# A nanobody against dynein light chain Tctex-type 1

The target, dynein light chain Tctex-type 1 from Eucestoda: MDEGEGQEQAAAFSSIEAAAVLKDTVALCLGKHEFCPCKIEQWTSGIIDQCLIQLAKLNRPFKYIVTCVIMQKNGTSLHTASSCYWDTNTDGSCTVKWENKTMYCIVTCFGLSI

The starting binder, a 125-residue nanobody: QVQLQESGGGLVQPGGSLRLSCAASGLTLKDYVMGWFRQAPGKEREFVAMIDGSIGDTDYADSVKGRFTISRDNGKNTVYLQMDSLKPEDTAVYYCAAQDWARKDNFRKGEGFSWGQGTQVTVSS

Computed backbone of the complex, before any changes:
Amino acid sequence: MDEGEGQEQAAAFSSIEAAAVLKDTVALCLGKHEFCPCKIEQWTSGIIDQCLIQLAKLNRPFKYIVTCVIMQKNGTSLHTASSCYWDTNTDGSCTVKWENKTMYCIVTCFGLSI
Amino acid sequence: QVQLQESGGGLVQPGGSLRLSCAASGLTLKDYVMGWFRQAPGKEREFVAMIDGSIGDTDYADSVKGRFTISRDNGKNTVYLQMDSLKPEDTAVYYCAAQDWARKDNFRKGEGFSWGQGTQVTVSS
């Protein structure tokens, strides 16, 4: 099957594609670091900026919202949730949880079809 | 077209200091990893220092750690290399280089870079 049949997948958000972008970006930003309170702001800002740049390079007709949480590993738990009222056929989201020995990083992307 | 223009090289005595500049055009620093390589006569080009344009991370060759400092000014689209406590073995042509941010882990290897013309640094008494 090819693009000539107007595949719904070509117009819809791909969580697999977006997750790969988020995962690679977080790894490139944090992969050599241990948790450091003095650098968290620049790390979150850089991760968000690069996620948006790399998502835009996919050349998909979406508006993107990216959120980033970095949390020190300290034995406690974190629960987070989101819900969206949108077009379930085209819009979507994905969340990537990345971790190393000292911290977690949770990045969520929301894609809304234009 | 990415263009990189180095300046600031020269002759200096051992223990002295120099500051190299690399003015970039055709790129926005935050989309790139930027850095410096050097090549002494008869030797292979070697990595000196890099700075991640997005999050500002730096990395250095072991031979220059503690003596050289890489920095950037996004407003001037310029990367700097402050070289202190210079030694005769630092004598080389210093090249500015740029690599796409997504390929920053390959910067040390020197593949696929945009390069400047080089600036000569000579450390001699």

The site was mostly helical. One stretch of the target supplied Thr25, Leu28 and Cys29, another ran from Lys39 to Lys57, and a loop between them carried Lys32 and His33. The nanobody approached with all three of its binding loops, CDR1, CDR2 and CDR3. Residues are numbered sequentially along each chain, without an antibody numbering scheme.

All structures and outcomes here were computed, and none was tested by experiment. Each candidate was made from the working design, the best one so far, and compared with it.

## CDR3 near the target's Leu28

W101Q was predicted to be strongly affinity-reducing. The binder's Trp101 had lain against the target's Thr25, Leu28, Cys29 and Gln50, whereas the glutamine candidate could not be placed reliably. A slim, polar side chain probably could not cover this partly hydrophobic patch as a broad indole ring did.

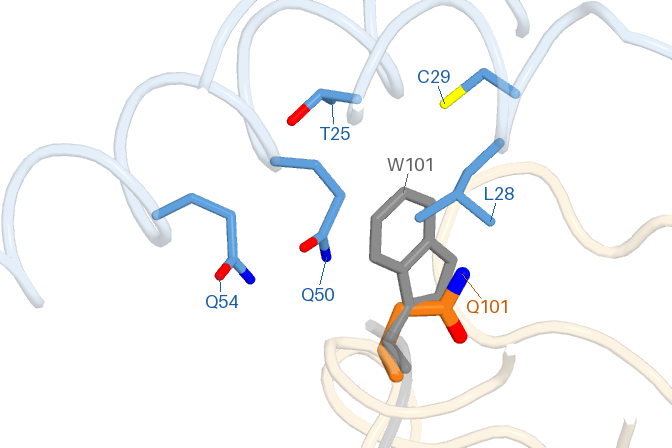
W101Q overlaid on the earlier pose near the target's Thr25, Leu28, Cys29 and Gln50, with the old side chain gray, the new one orange and target residues blue. In every panel, a dashed line is a polar contact in that particular model; the discussion ignores those that don't recur across predictions.

Predicted affinity after W101Y stood below that of the working design. Tyrosine kept an aromatic ring and cost less than glutamine, but its pose was also uncertain. The patch seemed to need tryptophan's size and shape as well as its aromatic character.

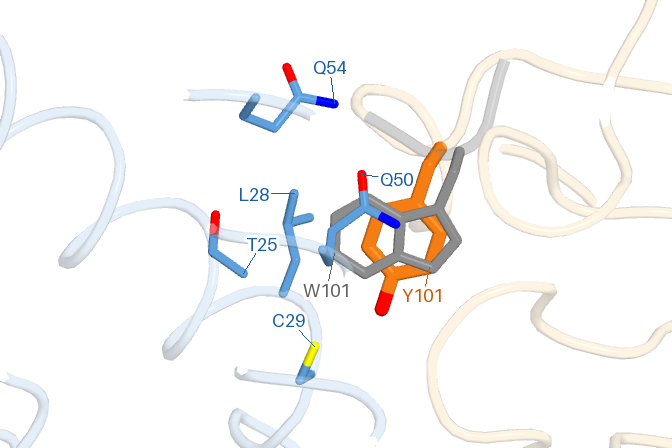
W101Y beside the target's Thr25, Leu28, Cys29 and Gln50.

With A102I and K104V engineered in, the binder was modelled as a far looser partner. Its Ala102 had only grazed the target's Leu28 and Gln54, while its Lys104 had rested on Leu28 and hydrogen-bonded to that residue's backbone. Valine's side chain cannot make such a bond, but with paired replacements and no dependable pose, the cause remained open.

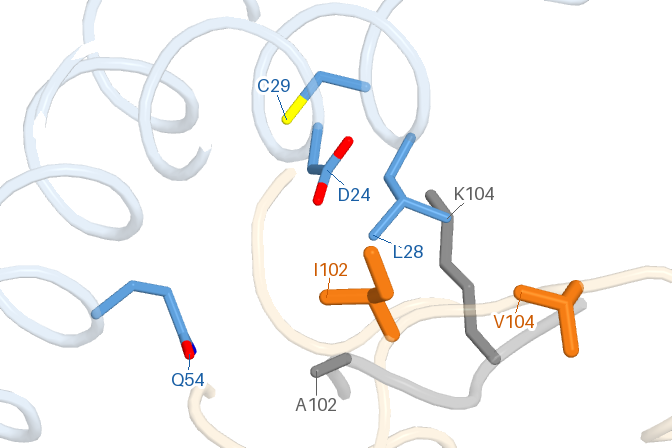
A102I and K104V overlaid on the earlier pose near the target's Asp24, Leu28 and Gln54.

## CDR2 beside the target's Gln50

With S54F installed, the design was predicted to be a far inferior binder. Its small Ser54 had sat against the target's Gln50, and the phenylalanine version found no convincing placement. The ring may have been too bulky for a position so close to the helix.

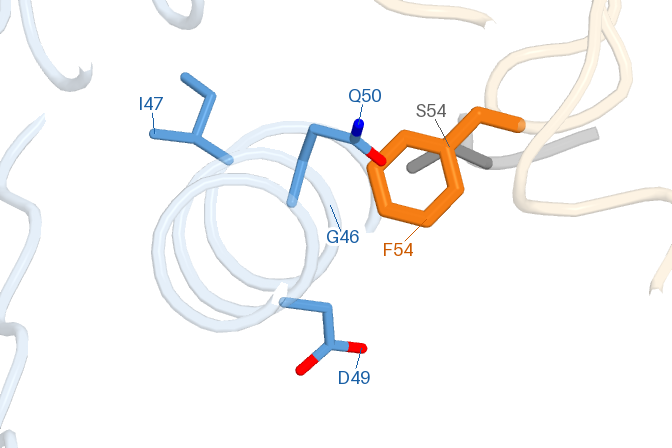
S54F near the target's Gly46, Ile47, Asp49 and Gln50.

The predicted affinity class for S54N with I55Y was severely compromised. The binder's Ile55 had contacted the target's Cys29 and Gly46 and made a backbone hydrogen bond to Gln42. The candidate's pose was unreliable. Crowding was plausible, since both side chains grew, but neither could be singled out.

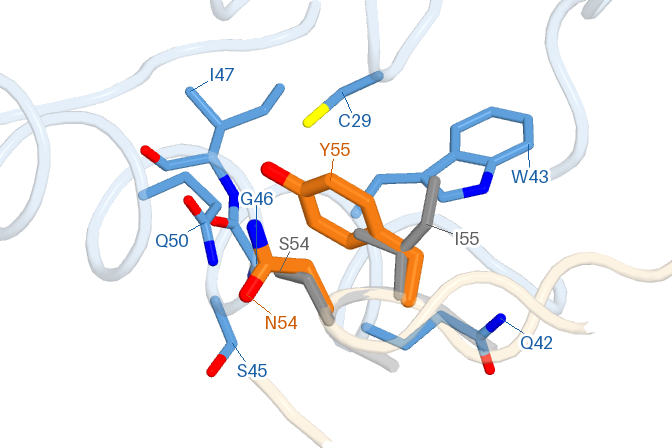
S54N and I55Y overlaid on the earlier pose near the target's Cys29, Gln42, Gly46 and Gln50.

S54T was annotated as affinity-enhancing in the prediction. The binder's Thr54 kept serine's contact with the target's Gln50, added a hydrogen bond to it, and reached Gly46, which the neighboring Ile55 no longer touched. Glycine leaves a shallow hollow on a helix, and threonine's extra methyl group probably suited that space while preserving a hydroxyl. S54T entered the working design.

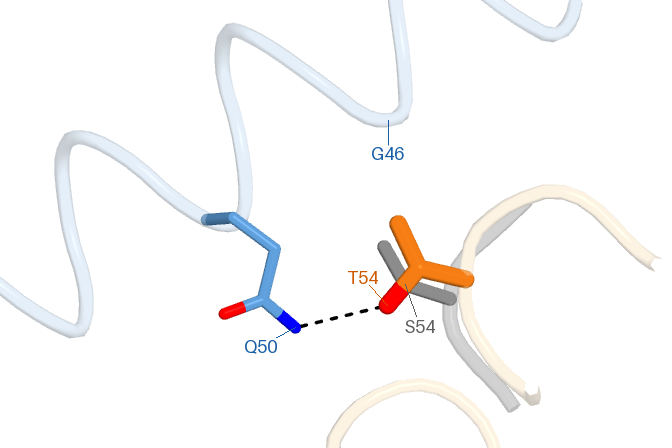
S54T beside the target's Gly46 and Gln50.

## CDR3 and CDR2 across the helical face

Computed affinity after D105N stood above that of the working design. The binder's Asp105 had only brushed the target's Leu28 and Lys32, and Asn105 just brushed Leu28. The replacement removed a negative charge with little change in shape, but these faint contacts did not explain the gain. D105N was carried forward.

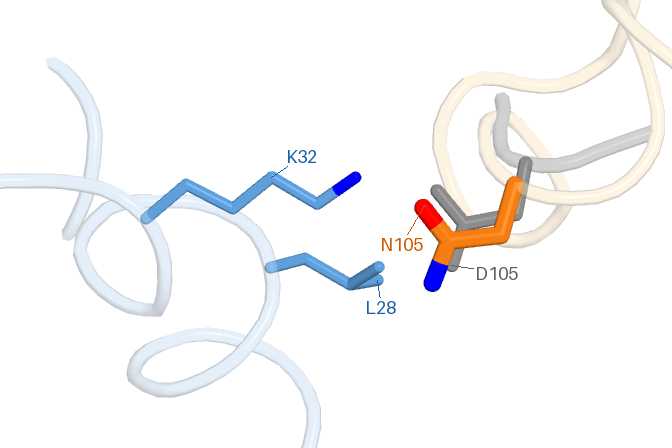
D105N near the target's Leu28 and Lys32.

D100Y was expected to give the target a much looser partner. The binder's Asp100 had formed a salt bridge with the target's Lys57. Tyrosine offered bulk without the complementary charge, and no trustworthy pose emerged.

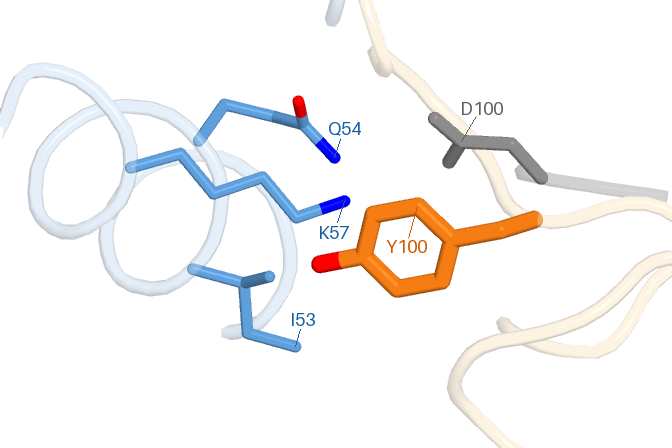
D100Y overlaid on the earlier pose near the target's Ile53, Gln54 and Lys57.

Installing I55F and A102L made a far inferior binder in the prediction. The binder's Phe55 kept the contacts Ile55 now had with the target's Cys29 and Trp43 and added Gly46, while Leu102 met Asp24 and Gln54. New hydrogen bonds linked the binder's Asp31 backbone to Gln50 and its Asp100 to Gln54. However, its Asp57 lost a hydrogen bond to the target's His33, and its Lys104 lost the one to the Leu28 backbone. The added bulk may have shifted the binder, showing how extra contacts can come at the expense of existing ones.

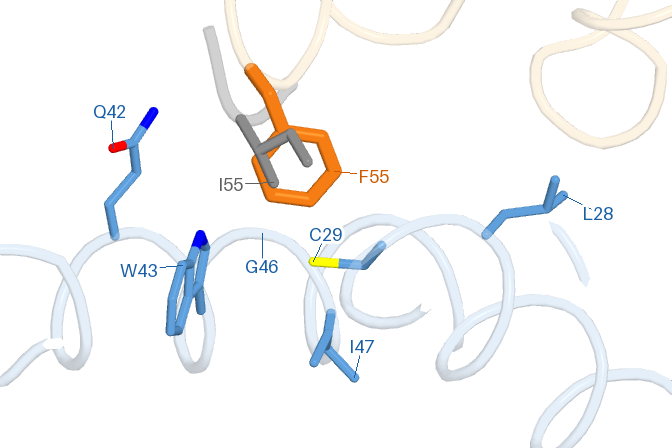
I55F among the target's Cys29, Gln42, Trp43 and Gly46.

W101M fell into the severely compromised class for predicted affinity. Methionine is hydrophobic, yet no reliable pose replaced tryptophan's fit against the target's Thr25, Leu28, Cys29 and Gln50. Together with the glutamine and tyrosine results, this suggested a need for a large, rigid, flat surface.

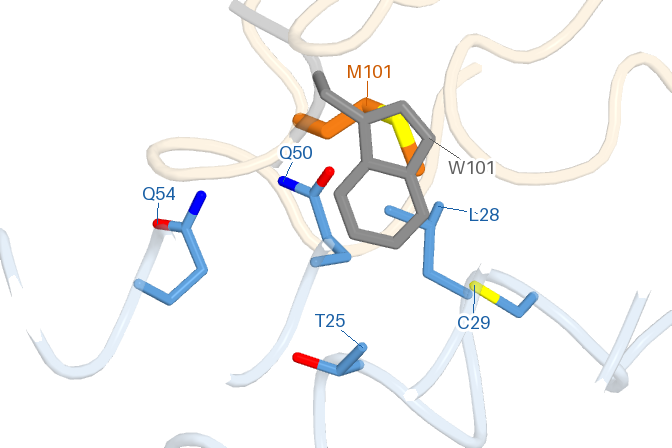
W101M beside the target's Thr25, Leu28, Cys29 and Gln50.

The computed annotation for D100Q was strongly affinity-reducing. Glutamine can form hydrogen bonds but cannot reproduce the salt bridge to the target's Lys57, and the placement was again uncertain. The poor showing of two very different neutral residues pointed to the importance of the charge, though both were also larger than aspartate.

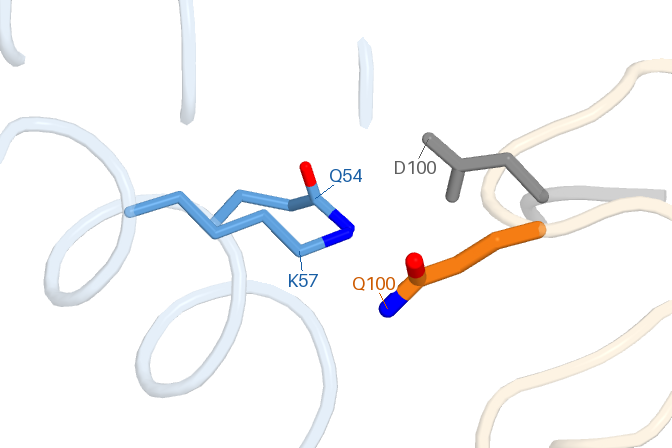
D100Q overlaid on the earlier pose near the target's Gln54 and Lys57.

## The loops from the target's His33 to Ile53

Predicted affinity after D31E and G53A stood above that of the working design. The binder's Glu31 leaned on the target's Ile53, as Asp31 had. Its Gly53 had made no steady contact, but Ala53 formed a backbone hydrogen bond to the target's Gln42, while Ile55 lost its own. The binder's Lys30 also gained contact with the target's Asp49 and a backbone hydrogen bond to Gln50. Alanine may have steadied CDR2, or the longer glutamate may have repositioned CDR1. Their contributions could not be separated, and both were kept.

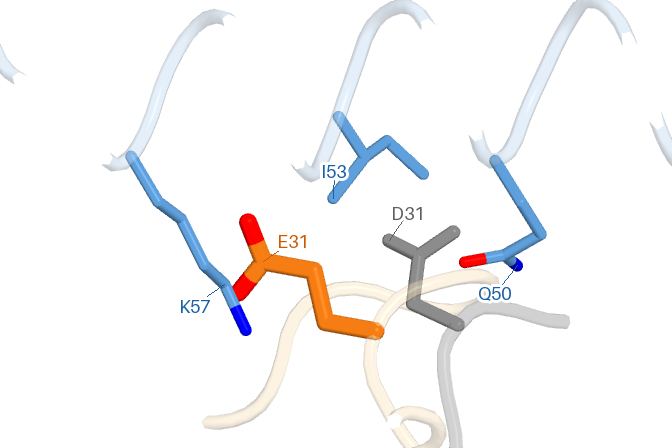
D31E near the target's Gln50, Ile53 and Lys57.

Engineering in T54L and W101H produced a far looser partner in the prediction, with no credible pose. Leucine removed the hydroxyl from a position that had hydrogen-bonded to the target's Gln50, and histidine offered a much smaller ring to the Leu28 patch. Either could have caused the loss.

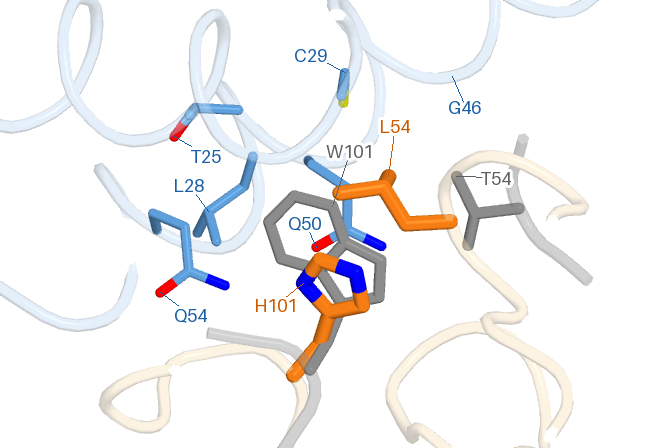
T54L and W101H overlaid on the earlier pose near the target's Leu28, Cys29, Gly46 and Gln50.

With I55M installed, the design was predicted to be a roughly equivalent binder. Its Met55 retained isoleucine's contacts with the target's Cys29 and Trp43 and also reached Gly46. A flexible hydrophobic chain apparently fitted here, but the extra contact brought no clear benefit, so Ile55 stayed.

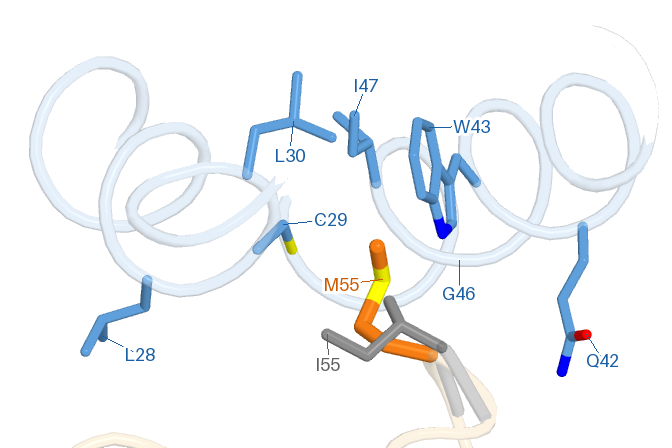
I55M among the target's Cys29, Trp43 and Gly46.

For D57T, the predicted affinity class was severely compromised. The binder's Asp57 had hydrogen-bonded to the target's His33, and the threonine candidate could not be positioned with confidence. A neutral hydroxyl with shorter reach was probably a poor substitute for the carboxylate.

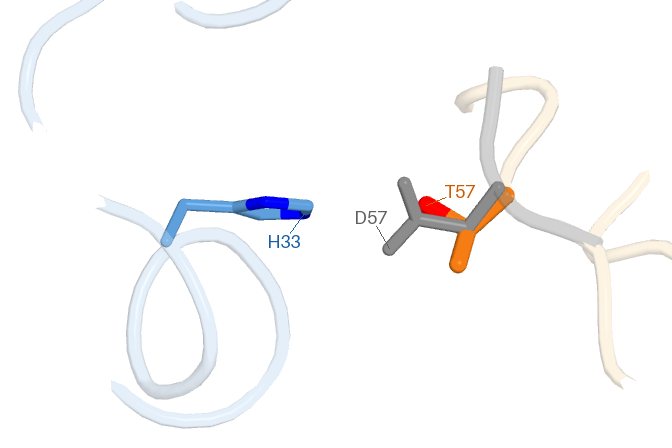
D57T overlaid on the earlier pose near the target's His33.

K30R with N105L was predicted to be strongly affinity-reducing. The binder's Lys30 had lain against the target's Asp49 and formed a salt bridge with it. Arg30 kept the backbone hydrogen bond to Gln50 but contacted Ile53 instead, so conserving the charge did not conserve the bridge. The binder's Leu105 settled against the target's Leu28, and its Ala53 lost the bond to Gln42. The lost polar contacts may have outweighed the new packing, though neither replacement was tested alone.

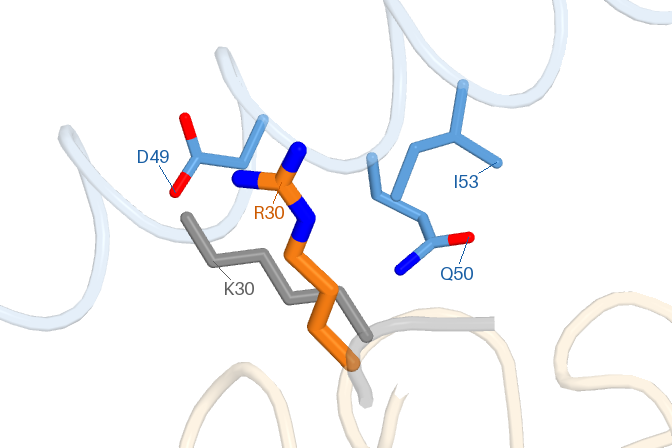
K30R near the target's Asp49, Gln50 and Ile53.

Modelled affinity after T54D and I55R stood far below that of the working design, and the pose was unreliable. These replacements put charges where the binder had fitted against the target's Gly46, Gln50, Cys29 and Trp43. Burying either charge could have been costly.

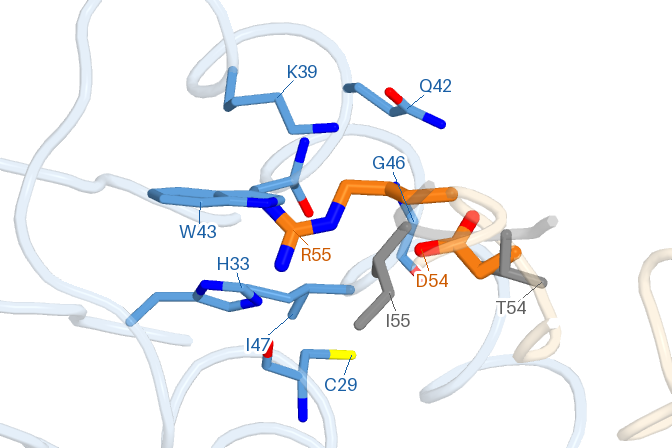
T54D and I55R overlaid on the earlier pose near the target's Cys29, Gln42, Trp43 and Gly46.

With I55V and A102Q engineered in, the target was expected to find the binder a looser partner. The binder's Val55 still touched the target's Cys29 and Trp43, and its Gln102 gained packing and a hydrogen bond with Gln54. Elsewhere, its Lys30 no longer lay against Asp49 and its Ala53 lost the bond to Gln42. The local gain seemed not to repay those losses.

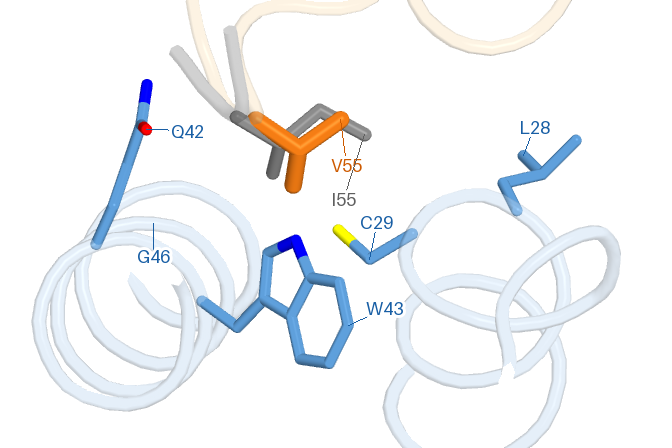
I55V beside the target's Cys29, Trp43 and Gly46.

Installing K104L gave a far inferior binder in the prediction. The binder's Leu104 still rested on the target's Leu28 but lacked lysine's hydrogen bond to its backbone. The bond to the target's Gln42 moved from Ala53 back to Ile55, and Lys30 lost its packing against Asp49. Lysine probably served two purposes here, with its carbon chain covering the leucine and its amine securing the backbone.

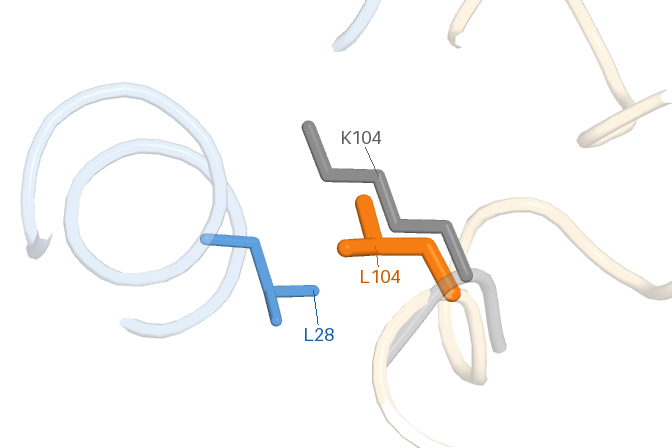
K104L beside the target's Leu28.

## The assembled interface

The best design overall carried D31E, G53A, S54T and D105N. It was predicted to bind far better than the starting nanobody, with moderate confidence in the modelled interface.

Its sequence: QVQLQESGGGLVQPGGSLRLSCAASGLTLKEYVMGWFRQAPGKEREFVAMIDATIGDTDYADSVKGRFTISRDNGKNTVYLQMDSLKPEDTAVYYCAAQDWARKNNFRKGEGFSWGQGTQVTVSS

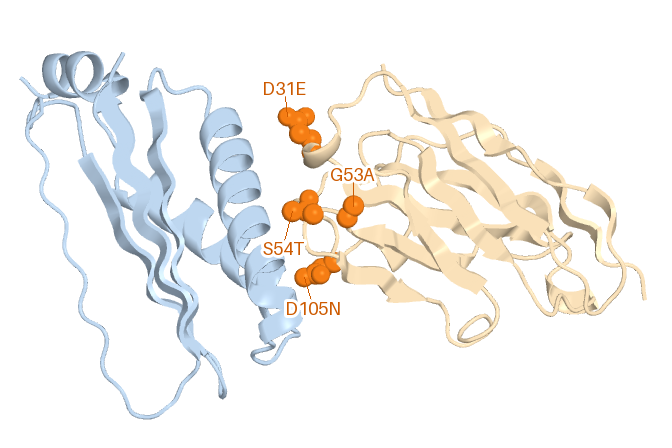
The final complex, with the target pale blue, the binder pale orange and the side chains that differ from the start shown as orange spheres.

## What this target wants from a binder

The predictions favored a broad aromatic surface over the target's Thr25, Leu28, Cys29 and Gln50, best supplied by the binder's Trp101. They also favored keeping the surrounding polar partners: the binder's Asp100 for the target's Lys57, Asp57 for His33 and Lys104 for the Leu28 backbone. On less direct evidence, they supported Lys30 opposite the target's Asp49.

In CDR2, the preference was for a small hydroxyl-bearing residue at position 54, with threonine ahead of serine, and for isoleucine or methionine at position 55 against the target's Cys29 and Trp43. The binder's Glu31 and Ala53 were favored as a pair, and asparagine was preferred to aspartate at position 105 for reasons that remained unclear.

The predictions argued against shrinking the tryptophan, neutralizing the binder's Asp57 or Asp100, or trading its Lys104 for a purely hydrophobic side chain. Candidates with aromatic or charged residues at positions 54 or 55, or with anything larger than alanine at 102, also fared poorly, although nearly all carried a second replacement. New contacts were not enough when the existing polar ones were disturbed.